Client: The target is an RNA-binding protein from Bdellovibrio bacteriovorus.

Its sequence is: MLAENMTQDADIRDRLAKVLESVIQEMTSCYEQVEVTFAAGDKTTVYKVTVPQEFRGKLIGSQGKNITSLRNIIGAMAGNHGFRAIIELVI

The starting minibinder is: ESEQEKIIKLVIKNLEKSGMDAKKIFKEIIEKLKKRKDYDLAKEFAILSSLIDKKFKKYVFNQ

Here is the predicted structure of the unmutated complex.
Amino acid sequence: MLAENMTQDADIRDRLAKVLESVIQEMTSCYEQVEVTFAAGDKTTVYKVTVPQEFRGKLIGSQGKNITSLRNIIGAMAGNHGFRAIIELVI
Amino acid sequence: ESEQEKIIKLVIKNLEKSGMDAKKIFKEIIEKLKKRKDYDLAKEFAILSSLIDKKFKKYVFNQ
Repeated sequence: MLAENMTQDADIRDRLAKVLESVIQEMTSCYEQVEVTFAAGDKTTVYKVTVPQEFRGKLIGSQGKNITSLRNIIGAMAGNHGFRAIIELVI
Repeated sequence: ESEQEKIIKLVIKNLEKSGMDAKKIFKEIIEKLKKRKDYDLAKEFAILSSLIDKKFKKYVFNQ
């Protein structure tokens, strides 16, 4: 019922998880087996990202530039909604 | 120049240095959000993108 009209506060962390998944898919061309989960704290949400091992180098990028870009995008959006986002790559 | 503008400029520069088309990536993300009917977040992402490139403003005003 309420899922069609997503509430901003309750669903924002999940909605940003979907953004994070989509950015990873477009950055790496890995459209399958990208997994994003999260654990929400008071002011910090930790997003845990799993990708197949062969795509990890592409996600990180030279000198970490790609993963840094991802962190900057999601961090800006999370900040607009009043929380911090930490992005961890699950090995 | 705002802090967000500096951050987004850096993101675009780094993606392009990695051989990626940052504008295409942002456009695909906006379209995916609209397909999910998350128009509020699609608008927010488009606003972030438009700090650098005016052509993203059409996604802000087209719902």

Consultant: Every structure and effect described here comes from computational prediction rather than measurement.

Client: Does the binder swap L41V weaken or strengthen association with the target?

Consultant: It weakens it greatly in the prediction. L41, in the binder's third helix, nestles among target I12, R15, L16, V19 and M77. With valine, no reliable binding arrangement emerges. The shorter side chain probably cannot fill this largely hydrophobic patch.

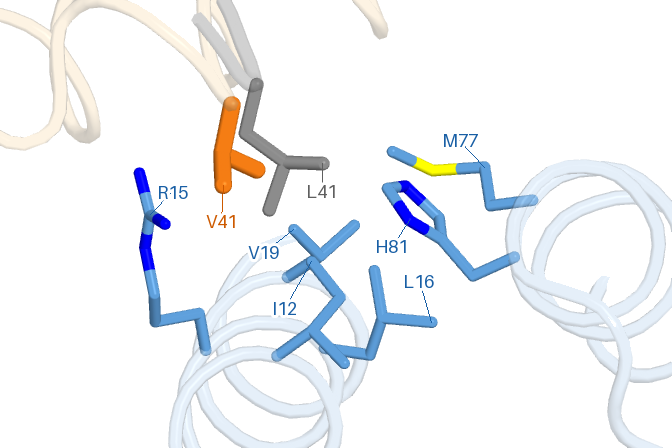
L41V beside target I12, R15, L16, V19, M77 and H81, with the old side chain gray, the new one orange and target residues blue. Dashes in these pictures mark polar contacts in a single prediction; the description keeps to bonds found in a majority of the models.

Client: Is R36Q something I'd regret ordering, binding-wise?

Consultant: Not really; predicted binding is about the same. R36, in the binder's second helix, rests against target K18, which glutamine only grazes. That contact seems to contribute little. Without a gain, the working design keeps arginine.

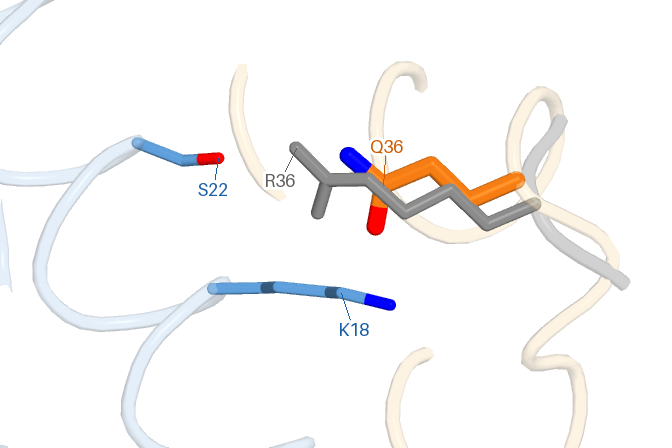
R36Q with target K18 and S22.

Client: Does I29V improve binding, or is it a liability?

Consultant: It improves predicted binding and enters the working design. Valine preserves this second-helix position's contacts with target S22 and V23. Elsewhere, binder M20 now reaches target N66, and binder F45 reaches target V23. Trimming one carbon may let the surfaces settle together more closely.

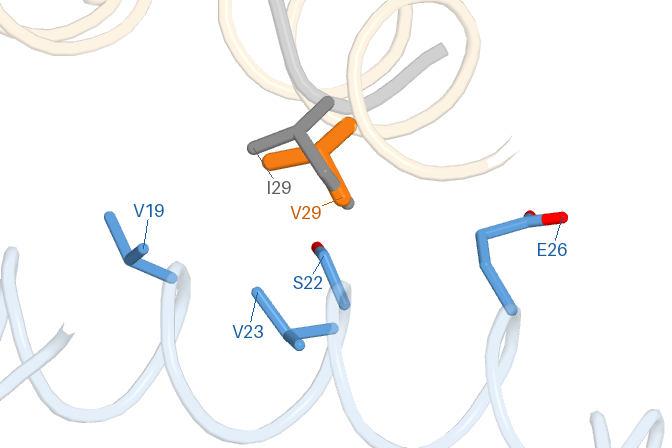
I29V with target V19, S22, V23 and E26.

Client: Does K32Q weaken or strengthen the association?

Consultant: It weakens the modelled association sharply. K32, on the second helix, lies against target S22, hydrogen-bonds to Q25 and forms a salt bridge with E26. Glutamine retains only a faint touch on S22. Lysine's reach and positive charge both appear useful beside this acidic spot.

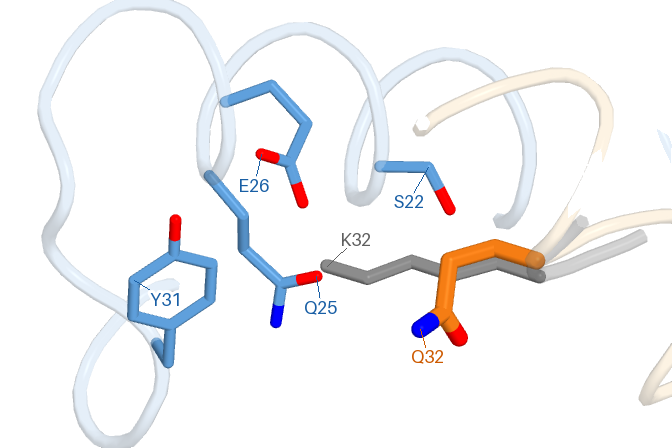
K32Q with target S22, Q25, E26 and Y31.

Client: Would I regret ordering N14H+K37L?

Consultant: Probably; predicted binding gets worse. N14, in the first helix, contacts target K65. This candidate docks differently, with H14 against target V19, S22 and V23 and hydrogen-bonded to E26. Loop position 37 has no lasting target contact before or after. The new contacts belong to another binding arrangement, and neither swap can be blamed alone.

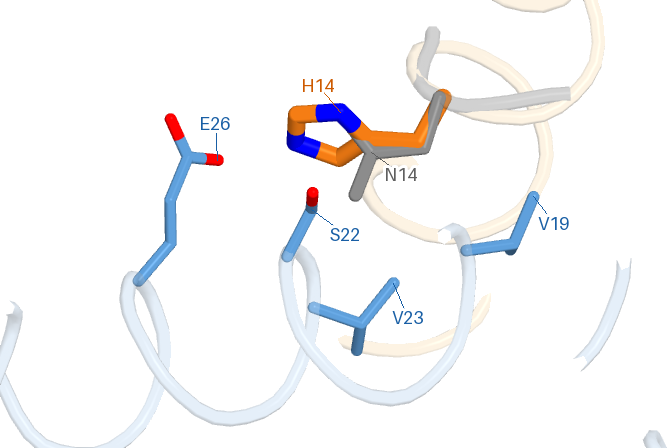
N14H with target V19, S22, V23 and E26, the old binder overlaid on the new pose.

Client: Is I8L an improvement or a liability?

Consultant: Neither; it's predicted to be neutral, so I8 stays. Both isomers merely brush target I73 from the first helix. The hydrogen bond from binder Q4 to target N80 disappears without evident cost, suggesting that it is dispensable here.

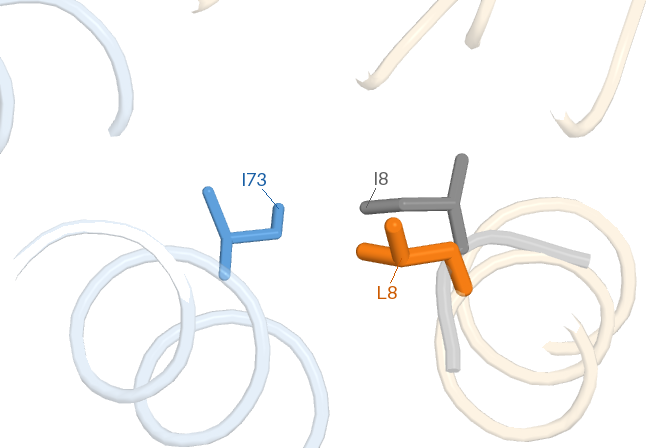
I8L with target I73.

Client: Does K37G loosen or tighten binding?

Consultant: It does neither in the prediction, and isn't adopted. Neither lysine nor glycine engages the target consistently from this loop, which seems to tolerate losing the charge and gaining flexibility.

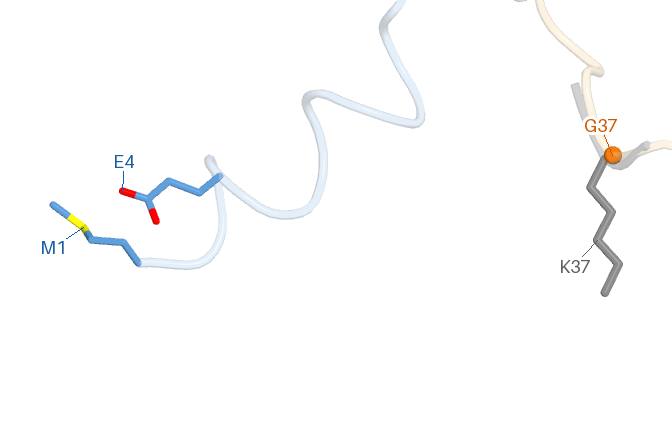
K37G with target M1 and E4.

Client: Is L41F an order I'd regret?

Consultant: Probably; computed binding gets far worse. In the working design, L41 sits against target I12 and R15. Phenylalanine touches target R15, L16, V19, M77 and H81, but leaves I12, while binder M20 loses target N66. The ring may wedge the surfaces out of alignment despite touching more residues. Since valine also fares badly, the site seems to need leucine's size and shape.

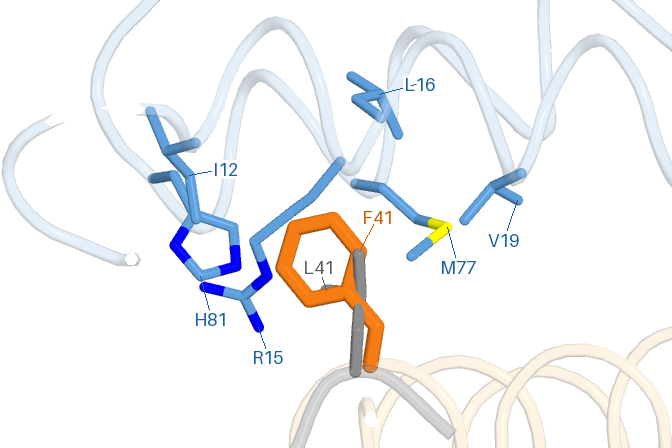
L41F with target I12, R15, L16, V19, M77 and H81.

Client: Does I8M+K17S improve binding, or is it a liability?

Consultant: It improves predicted binding greatly, and both first-helix swaps join the working design. M8 makes firm contact with target I73, which isoleucine only skims. S17 removes a positive charge close to target K65 and hardly touches that residue. Binder L48 also gains target A76. Better hydrophobic packing and less repulsion are both plausible causes, but this candidate cannot separate them.

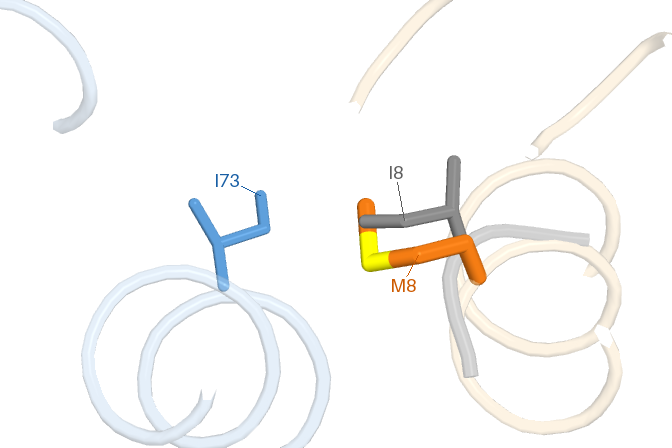
I8M with target I73.

Client: Does F26H weaken or strengthen the association?

Consultant: It weakens it severely, by prediction. F26, on the second helix, has just a glancing contact with target I73, and histidine has no steady one. So small a change hardly explains the drop. Phenylalanine may support the binder's own core, where a more polar ring would fit poorly.

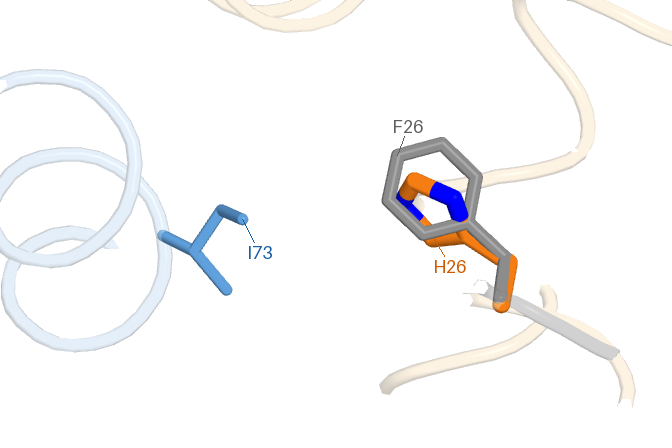
F26H with target I73.

Client: Would I be sorry to order V11M+I25L?

Consultant: Probably; binding is expected to be much worse. V11, on the first helix, meets target S69, N72 and I73, and methionine loses N72. On the second helix, L25 keeps isoleucine's contacts with target E26 and M27. Binder L41 also gains target V19. Extra bulk at position 11 could be responsible, though the altered branching at 25 might matter too.

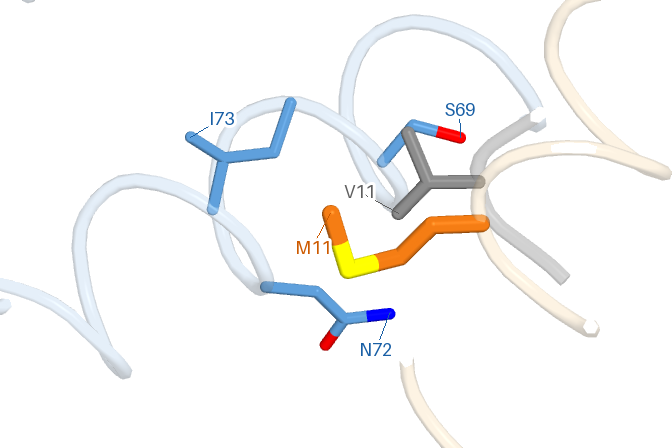
V11M with target S69, N72 and I73.

Client: Does L48Y help binding, or is it a liability?

Consultant: It's a predicted liability. L48, on the third helix, covers target A76 and M77, whereas tyrosine keeps only M77. A large ring with a polar tip probably suits this small nonpolar surface less well.

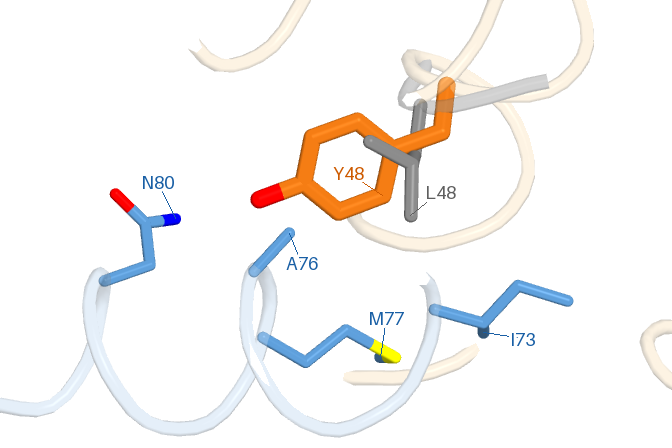
L48Y with target I73, A76, M77 and N80.

Client: Is the association weaker or stronger with I7M?

Consultant: Neither, as modelled, so I7 remains. Either side chain leans on target N72 from the first helix, and methionine's flexibility brings no new partner.

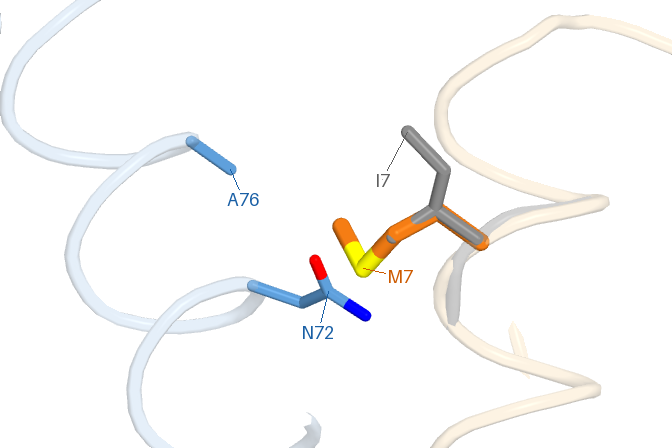
I7M with target N72 and A76.

Client: Is V11L something I'd regret ordering?

Consultant: Probably; predicted binding falls steeply. Leucine keeps target S69 but gives up N72 and I73. Binder K32 also loses its packing against target S22, as does binder E44 against target H81. This time position 11 changes alone, and the result agrees with the V11M+I25L candidate: there seems to be little room for anything larger than valine.

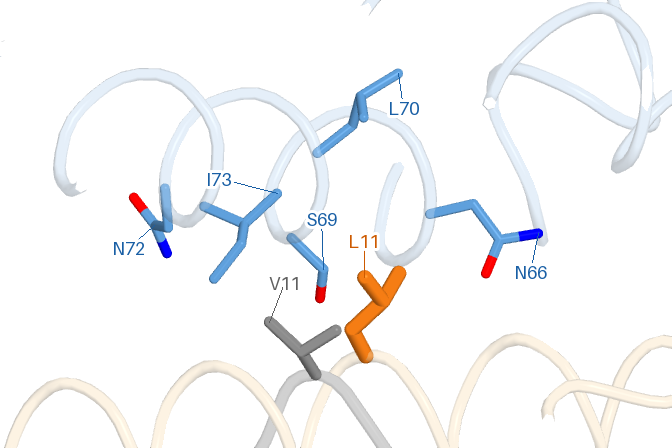
V11L with target N66, S69, L70, N72 and I73.

Client: Does the binder swap I12F improve binding or harm it?

Consultant: It improves computed binding and becomes part of the working design. Neither residue at this first-helix position holds a contact with the target, yet binder V29 and K32 both gain packing against target E26. The effect looks indirect, perhaps through the ring adjusting how the binder's helices sit together.

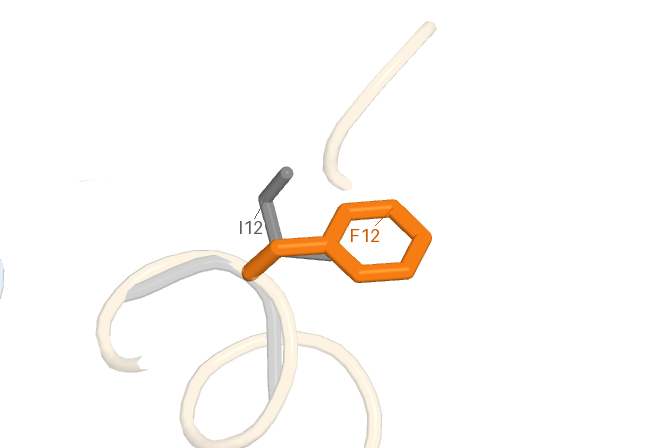
I12F on the binder, with no target residue near enough to draw.

Client: Does F56L weaken or strengthen the association?

Consultant: It weakens the predicted association. Position 56, in the fourth helix, has no stable target contact with either side chain. Still, binder K32 loses packing against target E26, and binder L48 loses target M77. The larger ring may help brace the helices that do the binding.

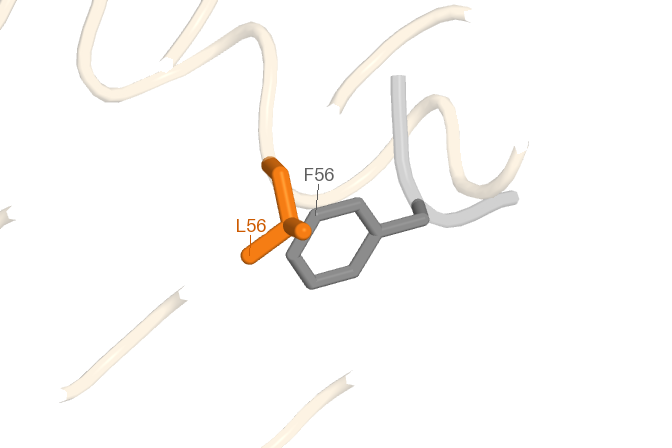
F56L with the old binder overlaid on the new pose and no target residue near enough to draw.

Client: Would I regret choosing L33K?

Consultant: Probably; modelled binding gets far worse. L33, on the second helix, lies against target V19, while lysine finds no steady partner. Binder V29 and K32 also lose their contacts with target E26, including the salt bridge. Burying a charge against a hydrophobic residue is costly, which may push this helix out of place.

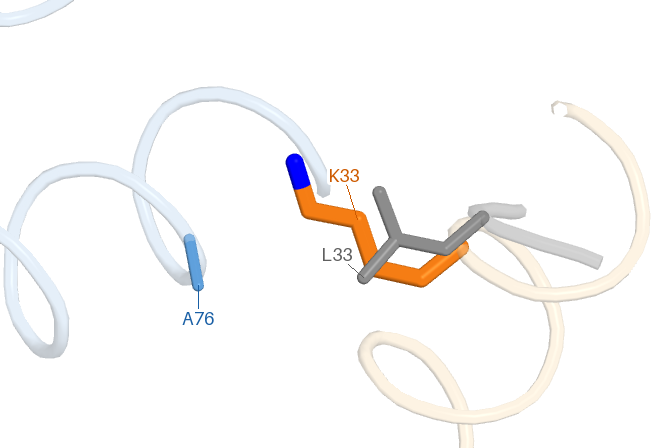
L33K with target A76, the old binder overlaid on the new pose.

Client: Is E28D a benefit or a liability?

Consultant: Neither; it's neutral in the prediction, and E28 stays. Both acids touch target E26 from the second helix, so shortening the side chain leaves like charges close together. Binder R36 gains a salt bridge with target E21, and binder L41 picks up target V19, without a clear net benefit.

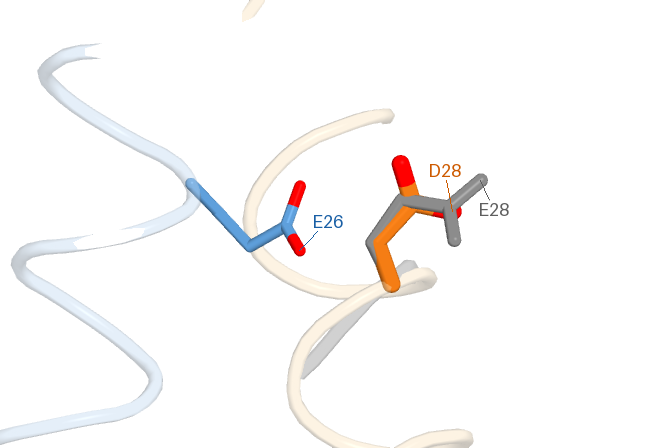
E28D with target E26.

Client: Does E28D+D38E weaken or strengthen binding?

Consultant: It's predicted to do neither, and isn't kept. D28 again sits near the like charge of target E26, while E38 preserves the loop's salt bridge with target R15. Binder L41 gains target L16 and V19. Against that, binder R36 loses target K18, binder F45 loses target V19, and binder E44 loses its hydrogen bond to target N80. These changes may roughly cancel.

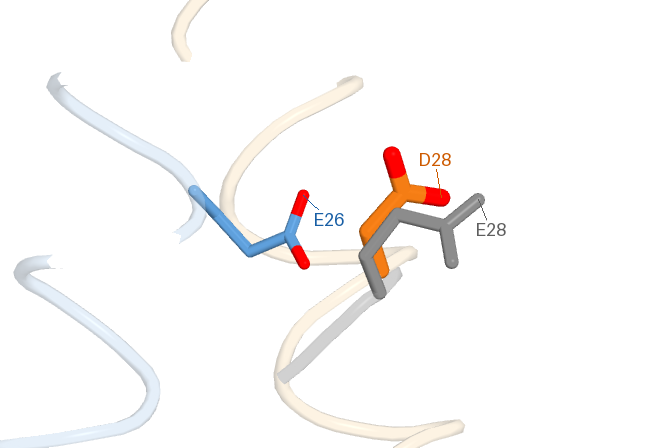
E28D, from the paired candidate, with target E26.

Client: Which design comes out best overall?

Consultant: The one carrying I8M+I12F+K17S+I29V. It is predicted to bind far better than the starting design, and its interface is modelled with confidence.

Its sequence is: ESEQEKIMKLVFKNLESSGMDAKKIFKEVIEKLKKRKDYDLAKEFAILSSLIDKKFKKYVFNQ

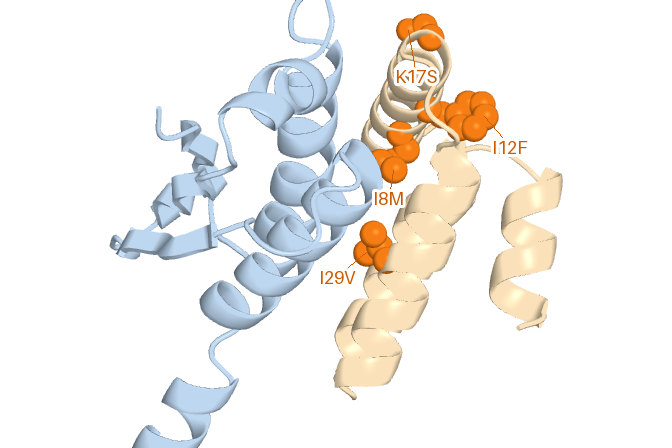
The whole final complex, with the target pale blue, the binder pale orange and the side chains that differ from the start as orange spheres.

Client: What does this target want from a binder?

Consultant: The predictions favor closely sized hydrophobic side chains. On the binder, that means valine at 11 against target S69 and I73, and valine at 29 against target S22 and V23. Leucine is favored at 33 against target V19, at 41 against target I12 and R15, and at 48 against target A76 and M77.

Around these, they favor lysine at binder position 32 for target Q25 and E26, and accept either acid at 38 for target R15. Binder M8 and S17 are favored as a pair, reaching target I73 and removing a like charge beside target K65. Binder M20, E44 and F45 also sit in the interface, but no swap tests them. Phenylalanines at binder positions 12, 26 and 56 seem to provide support from behind.

The predictions argue against extra bulk at binder positions 11, 41 and 48, shrinking 41 or 56, removing the charge at 32, adding one at 33, or making 26 more polar.